The target is Saccharopine dehydrogenase NADP binding domain-containing protein from Myroides pelagicus, and the sequence used may be just one of its domains.

Target sequence: MKDNILIIGGYDKVGRIISKHLTAAFAHKVIIAGRNFQKADALASELDHKAIAYSLDISNCTDIALLDKTKLVIMCIDQKDTAFAKLCIQKQVLYLDITANDLFIEQMALLDQEAIDN

Starting minibinder: MSRLALLLAALAASGYNLSPEARRIVEAVAEAAFVYAPGGERVELAPPGRRGIIIFRMVPVDPDSPEYRELREEAKRYPDAPEPPPR

Co-folded model of the target and the binder:
């Protein structure tokens, strides 16, 4: 069921390189996502449509059905908080973040120290 | 041992229980992150977290250091490495 690799910020900087690299290894499983669909689609076209462009704004989404089909999220943009990572945990989606943002890393470490009973 | 091999060894030592397919994907991401940081940054695994969360930390490297020169040399082996910033 979970088969896709969702790359948020997947068309600029490190995200662009990851998208190209993973699409070569995992054709038709990579979703290039972000707020700028035109950039995502341009990259997908450059990759012979072996990756899928997707418009996604994580600040405005509280329930993302796409995560139900996603094995791994690769986060390549700066975030103000850990809300999206929490959603991935809740949906049992593997979450990989690539960042130089040490404050965010500290926030993620605090999240790991806390248990949430449901 | 290459910097990529050290990162992969850190992943193996971290206790993450990755399926074979998930491991292949994470290893491919590590290589791509290494290629992106041509002489300007190094990639390391951030401190231990919850299962299901992996953080690759990008750390700036002093351009006047021997480490920077080594990163630049290693990055040249990859065709997609970005051009270094101008001096």
């Amino acid at each position: 069921m979970k088969d896709n690799i969702l790359i948020i910020g997947g068309y600029d900087k490190v995200g662009r390189i990851i998208s190209k690299h993973l699409t070569a290894a995992f054709a038709h499983k990579v979703i290039i996502a972000g707020r700028n669909f035109q950039k995502a689609d341009a990259l997908a076209s450059e990759l012979d449509h072996k990756a899928i462009a997707y418009s996604l704004d994580i600040s405005n989404c509280t329930d993302i059905a796409l995560l139900d089909k996603t094995k791994l999220v690769i986060m390549c943009i700066d975030q103000k908080d850990t809300a999206f990572a929490k959603l991935c945990i809740q949906k049992q989606v593997l979450y990989l973040d690539i960042t130089a943002n040490d404050l965010f890393i500290e926030q993620m470490a605090l999240l790991d120290q806390e248990a949430i009973d449901n | 041992m290459s910097r990529l091999a050290l990162l992969l060894a850190a992943l193996a030592a971290s206790g993450y229980n990755l399926s074979p397919e998930a491991r292949r994907i994470v290893e491919a991401v590590a290589e791509a992150a290494f290629v992106y940081a041509p002489g300007g940054e190094r990639v390391e695994l951030a401190p231990p977290g919850r299962r299901g969360i992996i953080i690759f930390r990008m750390v700036p490297v002093d351009p006047d250091s021997p480490e920077y020169r080594e990163l630049r040399e290693e990055a040249k082996r990859y065709p997609d490495a970005p051009e270094p910033p101008p001096r």

All structures and outcomes described here were computed rather than measured, so real binding may differ.

## Variant 1: I25V, I53R and R57H

The first variant combined I25V, I53R and R57H, and it was predicted to bind far worse than the starting design. Binder I25, in the second helix, had nestled among the target's I5, F26 and L72. On the binder's second strand, I53 had rested against the target's I89 and M108, while R57 had formed a salt bridge with target D102 and leaned on I105.

The variant could not be placed reliably on the target, so its new contacts were unknown. Valine is shorter than isoleucine, arginine brings charge to a greasy patch, and histidine is usually neutral. Any of these could have hurt, and the starting design remained the running best.

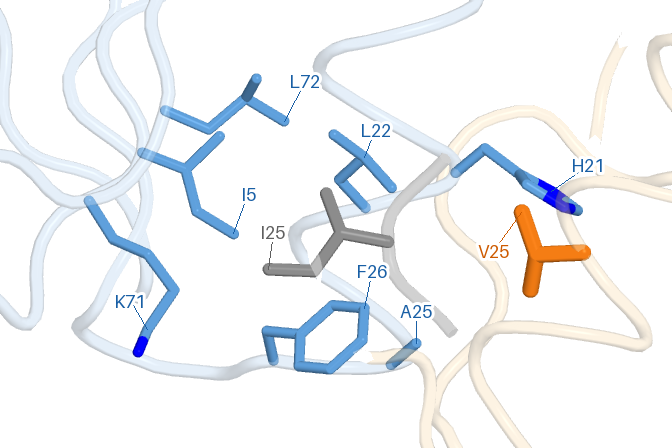
I25V laid onto the earlier design's pose, with the old side chain in gray, the new one in orange and target residues, including I5, F26 and L72, in blue. In every panel, a dashed line is a polar contact in that particular model; the discussion ignores those that don't recur across predictions.

## Variant 2: A22E, A28Q and G49P

With A22E, A28Q and G49P, the binder outperformed the starting design in silico. All three original residues had only grazed the target. In the binder's second helix, E22 now lay against the target's K71 and L94, and Q28 settled onto target L22. In the loop before the second strand, P49 met target M108.

Elsewhere, binder I53 gained contact with target Y95 and binder D80 formed a hydrogen bond to target H21, although binder V29 lost touch with target L22. Larger side chains plausibly filled space at the rim of the interface, and proline may have stiffened the loop, but no single edit could be credited. All three were carried forward in the new running best.

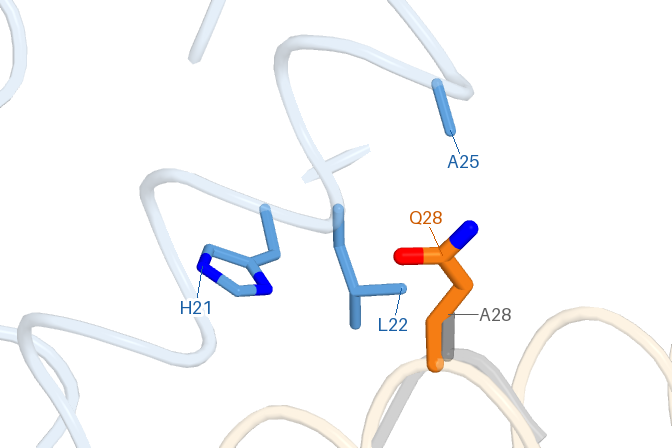
A28Q with the target's H21, L22 and A25.

## Variant 3: Q28N

Q28N was predicted to bind about as well as the running best. Asparagine keeps the amide of glutamine on a side chain one carbon shorter, and from the binder's second helix it still reached target L22. Binder V29 also regained its contact with that leucine. This position apparently accepted either length, and Q28 was kept.

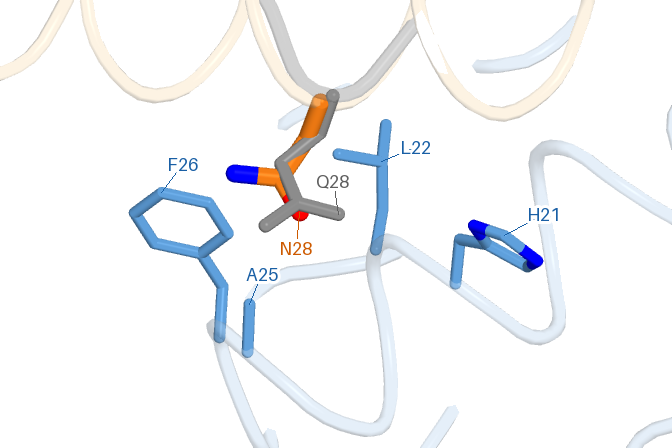
Q28N beside target residues H21, L22, A25 and F26.

## Variant 4: R57I

The calculation strongly disfavored R57I. Arginine at this strand position had done two jobs, pairing its charged tip with target D102 and lying against target I105. Isoleucine suits a strand and could in principle offer a nonpolar contact, but it cannot form a salt bridge. No dependable complex emerged, which suggested that the charge pair mattered, and R57 stayed.

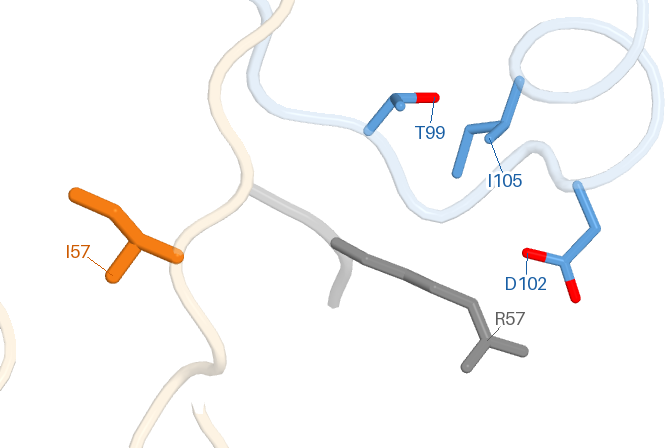
R57I laid onto the earlier design's pose, with the target's T99, D102 and I105.

## Variant 5: I54R

I54R underperformed the running best by a wide margin in silico. Binder I54 had helped join the second strand to the target's sheet, making backbone hydrogen bonds with target Y95 and D97 while its side chain covered target L96. The variant's position on the target was uncertain. Arginine has the same backbone groups, so the likelier problem was the loss of a compact, nonpolar, strand-favoring side chain over L96. The edit was dropped.

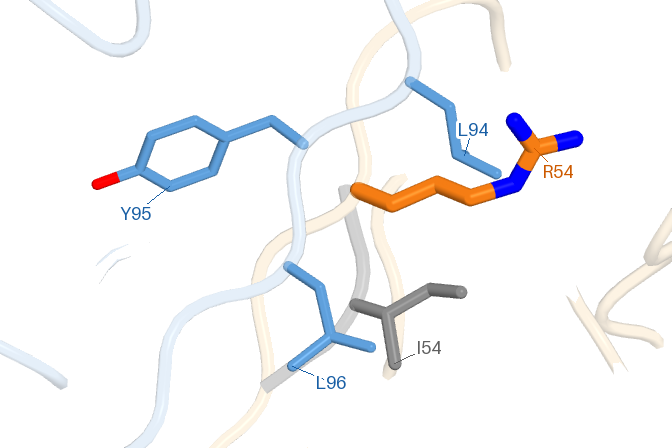
I54R laid onto the earlier design's pose, next to target L94, Y95 and L96.

## Variant 6: A32G

For A32G, the prediction was much worse binding. Alanine in the binder's second helix had fitted against I17, I18 and H21 on a target helix, and without it no convincing arrangement of the two proteins was found. Glycine removes the methyl group that made those contacts and also tends to destabilize helices. Either effect could explain why so small an edit cost so much, and A32 was retained.

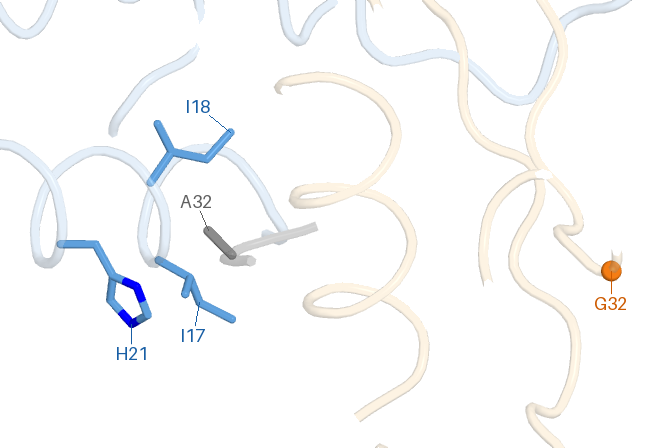
A32G laid onto the earlier design's pose, with the target's I17, I18 and H21.

## Variant 7: E22K, Y36F and I54G

Together, E22K, Y36F and I54G were heavily disfavored by the calculation. In the running best, binder E22 had touched the target's K71 and L94, binder Y36 had lain along the target's K13, V14 and I17, and binder I54 had covered target L96 within the paired strands.

The variant yielded no trustworthy complex. E22K would put a positive charge near a target lysine, Y36F removes only a hydroxyl, and I54G removes an entire side chain. This variant alone could not separate their effects, and none was kept.

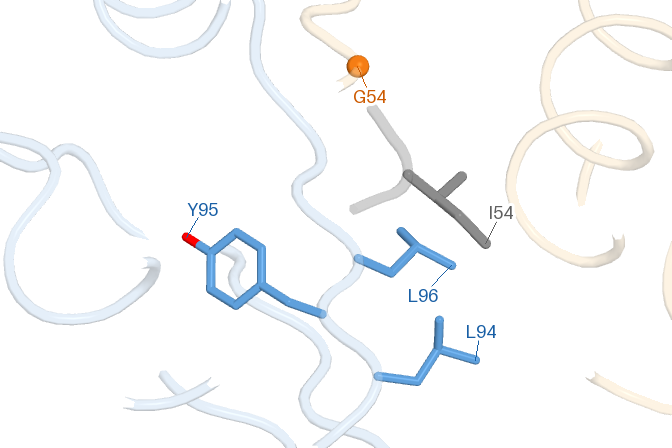
I54G laid onto the earlier design's pose, near the target's L94, Y95 and L96.

## Variant 8: E21D

E21D came out roughly level with the running best in silico. Glutamate in the binder's second helix had formed salt bridges with the target's K29 and K71 and had touched target F26. The shorter aspartate kept only the bridge to K71, and the hydrogen bond from binder D80 to target H21 also disappeared. Since the outcome hardly moved, the lost contacts were probably dispensable. E21 stayed in place.

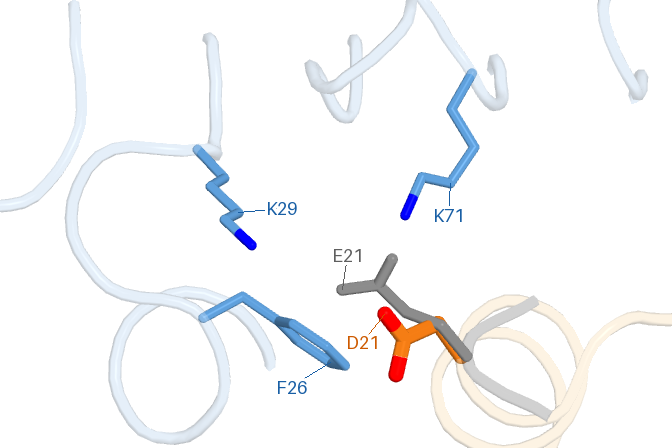
E21D with target residues F26, K29 and K71.

## Variant 9: R57P

The variant carrying R57P was predicted to bind far worse. It gave up the arginine's salt bridge to target D102 and its reach toward target I105, and the resulting complex was too uncertain to interpret. Like isoleucine, proline offers no positive charge. Its ring also restricts the backbone, which may have disturbed the strand pairing made by binder F56 and M58 on either side. The running best was unchanged.

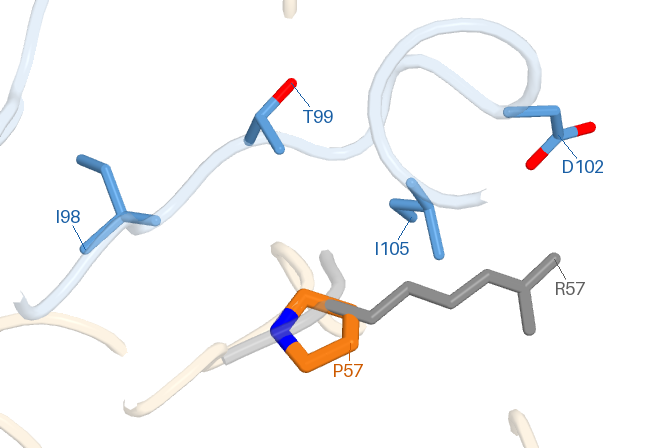
R57P laid onto the earlier design's pose, with the target's I98, T99, D102 and I105.

## Variant 10: I54G

Tried alone, I54G fell far short of the running best in silico. Glycine can in principle make the same backbone hydrogen bonds to target Y95 and D97, yet no reliable binding mode was found. It probably left target L96 uncovered and made the binder's strand too flexible, so I54 was kept.

This edit was therefore enough to produce a drop like that of variant 7, leaving the effects of E22K and Y36F unknown.

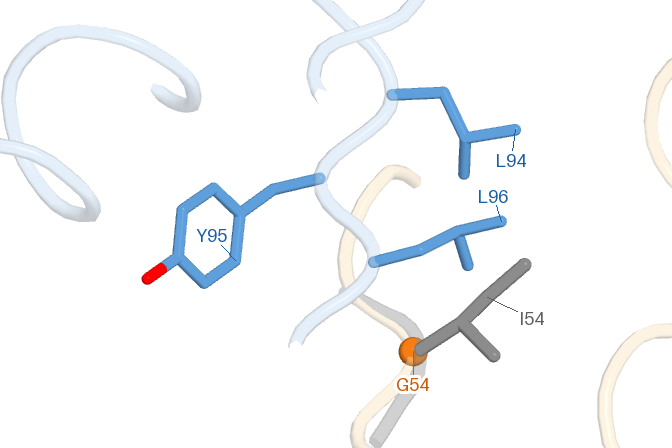
I54G with the target's L94, Y95 and L96.

## Variant 11: R57Y

R57Y was strongly disfavored by the calculation. This time the new contacts could be read: tyrosine still touched target I105, added contact with target A100 and formed a hydrogen bond to target D102 in place of the salt bridge. Meanwhile, binder I55 lost contact with target I105, and binder D80 lost its hydrogen bond to target H21.

A neutral hydrogen bond was apparently a poor substitute for the charge pair, in keeping with the isoleucine and proline results. Arginine remained.

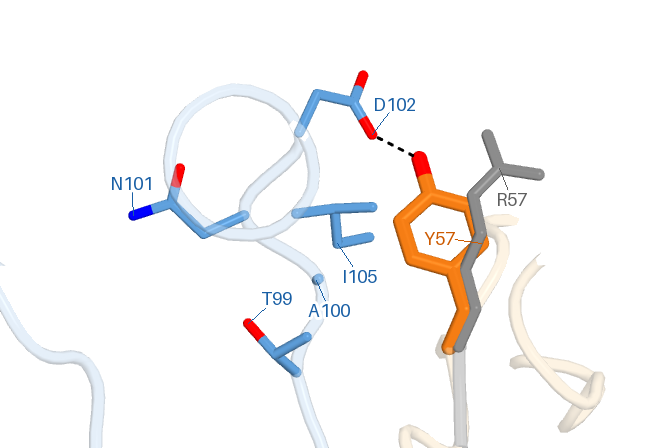
R57Y among target residues T99, A100, N101, D102 and I105.

## Variant 12: A32V, A33S and M58F

Much worse binding was predicted for the combination of A32V, A33S and M58F. In the binder's second helix, A32 had fitted against the target's I17, I18 and H21, whereas A33 had only brushed the target's V14 and I98. On the strand, binder M58 had lain across the target's I98, T99 and A100 and made a backbone hydrogen bond with T99.

The variant did not settle into a credible complex. Valine may have crowded the helix contact, serine added polarity near nonpolar residues, and phenylalanine is less adaptable than methionine. The cause could not be isolated, and all three edits were discarded.

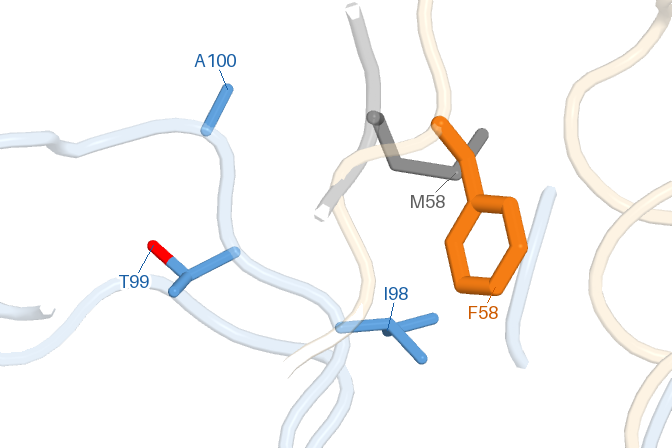
M58F laid onto the earlier design's pose, with the target's I98, T99 and A100.

## Variant 13: Y16Q

The calculation favored Y16Q over the running best. Tyrosine in this binder loop had made no consistent contact with the target, and glutamine only skimmed target L94. The hydrogen bond between binder D80 and target H21 was lost. These contacts did not explain the gain, which may have arisen within the binder itself. Q16 was carried forward in the new running best.

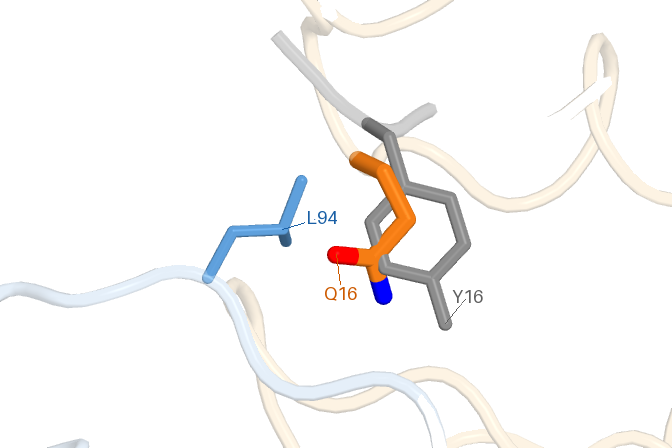
Y16Q with target L94.

## Variant 14: A33M, P49E and I54V

A variant with A33M, P49E and I54V underperformed in silico. Binder A33 had only grazed target V14, and methionine now reached target I98. Binder P49 had rested on the target's M108 and A109, but glutamate found no lasting partner. Binder V54 preserved both the backbone bonds to target Y95 and D97 and the contact with target L96.

The changes spread further. Binder P48 picked up target M108, and binder R50 traded its contact with target I89 for a salt bridge to D112. Binder V26 lost target L96, and binder F56 lost target I98. The lost nonpolar contacts may have outweighed the additions, though no one edit could be blamed. None was adopted.

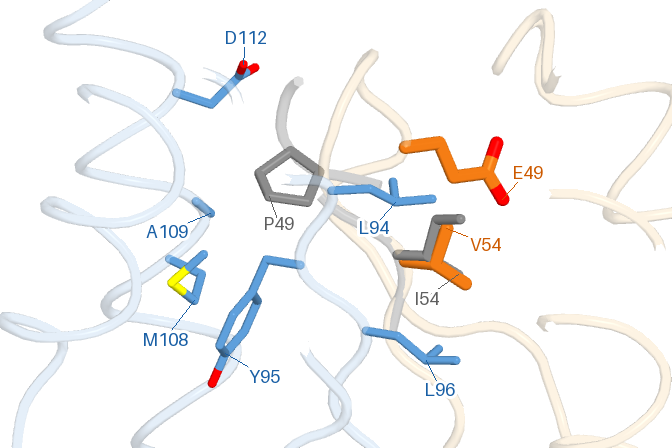
I54V and P49E with target residues L94, Y95, L96, M108, A109 and D112.

## Variant 15: P38L

P38L was predicted to bind better than the running best. Neither proline nor leucine at this position in the binder's second helix made steady contact with the target, and the only contact change was that binder V35 lost target I17. The interface thus offered no explanation. Leucine generally suits a helix better than proline, so a steadier binder fold was one possibility. This variant became the running best.

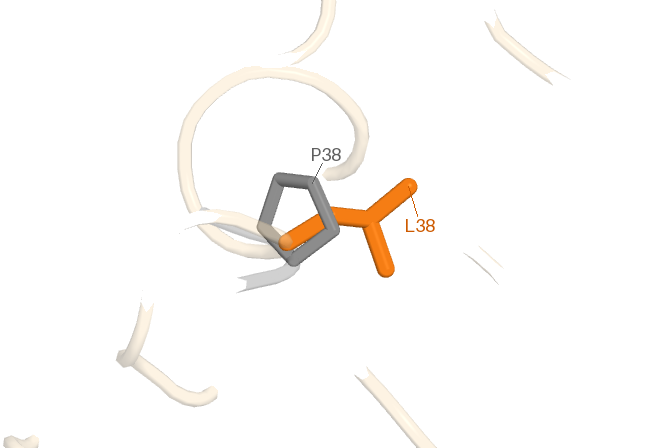
P38L, with no target residue close enough to be drawn.

## Variant 16: I53T

In silico, I53T underperformed badly. Isoleucine on the binder's strand had sat among the target's I89, Y95 and M108, and with threonine the binder could no longer be positioned with confidence. Both residues are branched and suit strands, so the likely cost was putting a smaller, polar side chain into a hydrophobic patch. That reading also fitted the variant containing I53R, although other edits accompanied it. I53 was retained.

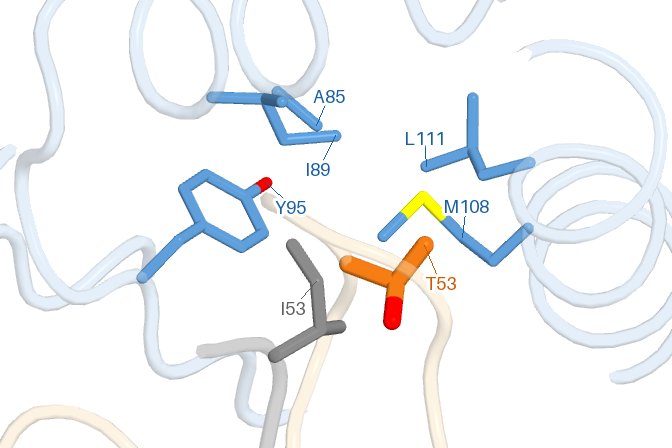
I53T laid onto the earlier design's pose, with the target's A85, I89, Y95, M108 and L111.

## Variant 17: R50F, R57T and M58E

R50F, R57T and M58E together were sharply disfavored by the calculation. Binder R50 had reached from its loop to target I89, binder R57 had paired with target D102, and binder M58 had covered the target's I98, T99 and A100. No reliable complex was obtained.

Threonine removed the charge at position 57, as had the other replacements there, and glutamate brought a negative charge to a largely nonpolar contact. The effect of R50F could not be distinguished from these, and the running best stood.

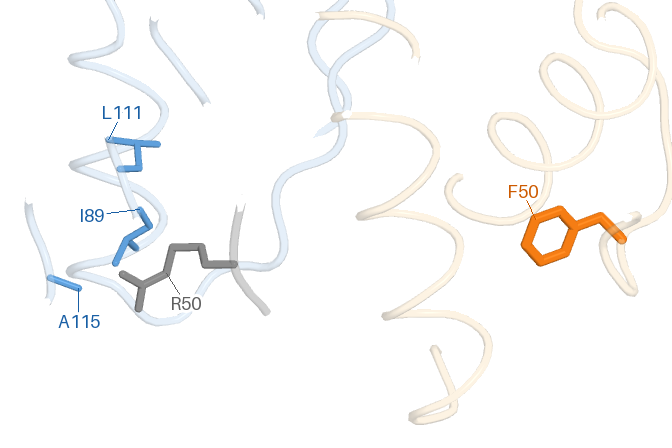
R50F laid onto the earlier design's pose, with the target's I89, L111 and A115.

## The overall best

The best design was variant 15, which carried Y16Q, A22E, A28Q, P38L and G49P. It was predicted to bind far better than the starting design, and its interface was modelled with confidence.

Final sequence: MSRLALLLAALAASGQNLSPEERRIVEQVAEAAFVYALGGERVELAPPPRRGIIIFRMVPVDPDSPEYRELREEAKRYPDAPEPPPR

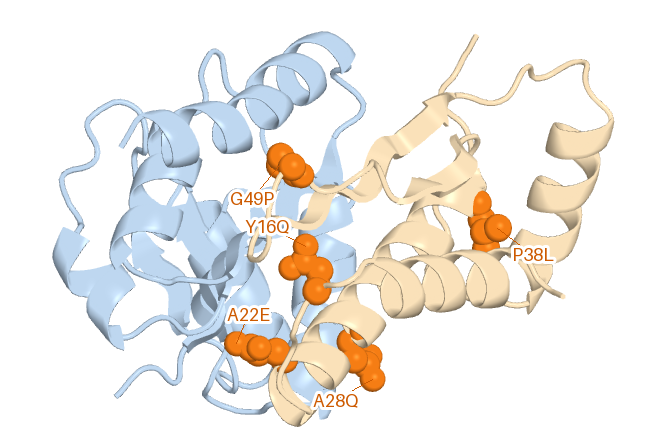
The whole final complex, with the target in pale blue, the binder in pale orange and side chains that differ from the start as orange spheres.

## What the target wants from a binder

The predictions favored a binder strand that extended the target's sheet, with backbone hydrogen bonds from binder G52, I54, F56 and M58 to the target's Y95, D97 and T99. That strand did best with a branched hydrophobic residue at 54 over target L96, isoleucine at 53 against the target's I89, Y95 and M108, and arginine at 57 opposite target D102. Binder I55, F56 and M58 added nonpolar cover, though none was tested alone.

Beside the strand, the favored design laid a helix across the target's hydrophobic surface, using binder I25, V26, V29, A32 and Y36. Alanine suited the close approach to the target's I17, I18 and H21. The rim was more forgiving, accepting either acid at binder position 21 near target K71 and either amide at 28. The predicted gains came from rim edits made as a group and from positions with little or no target contact.

The calculations argued against glycine at binder positions 32 and 54, polar or charged side chains at 53 and 54, and any neutral replacement tried for R57, even one that still hydrogen-bonded to target D102.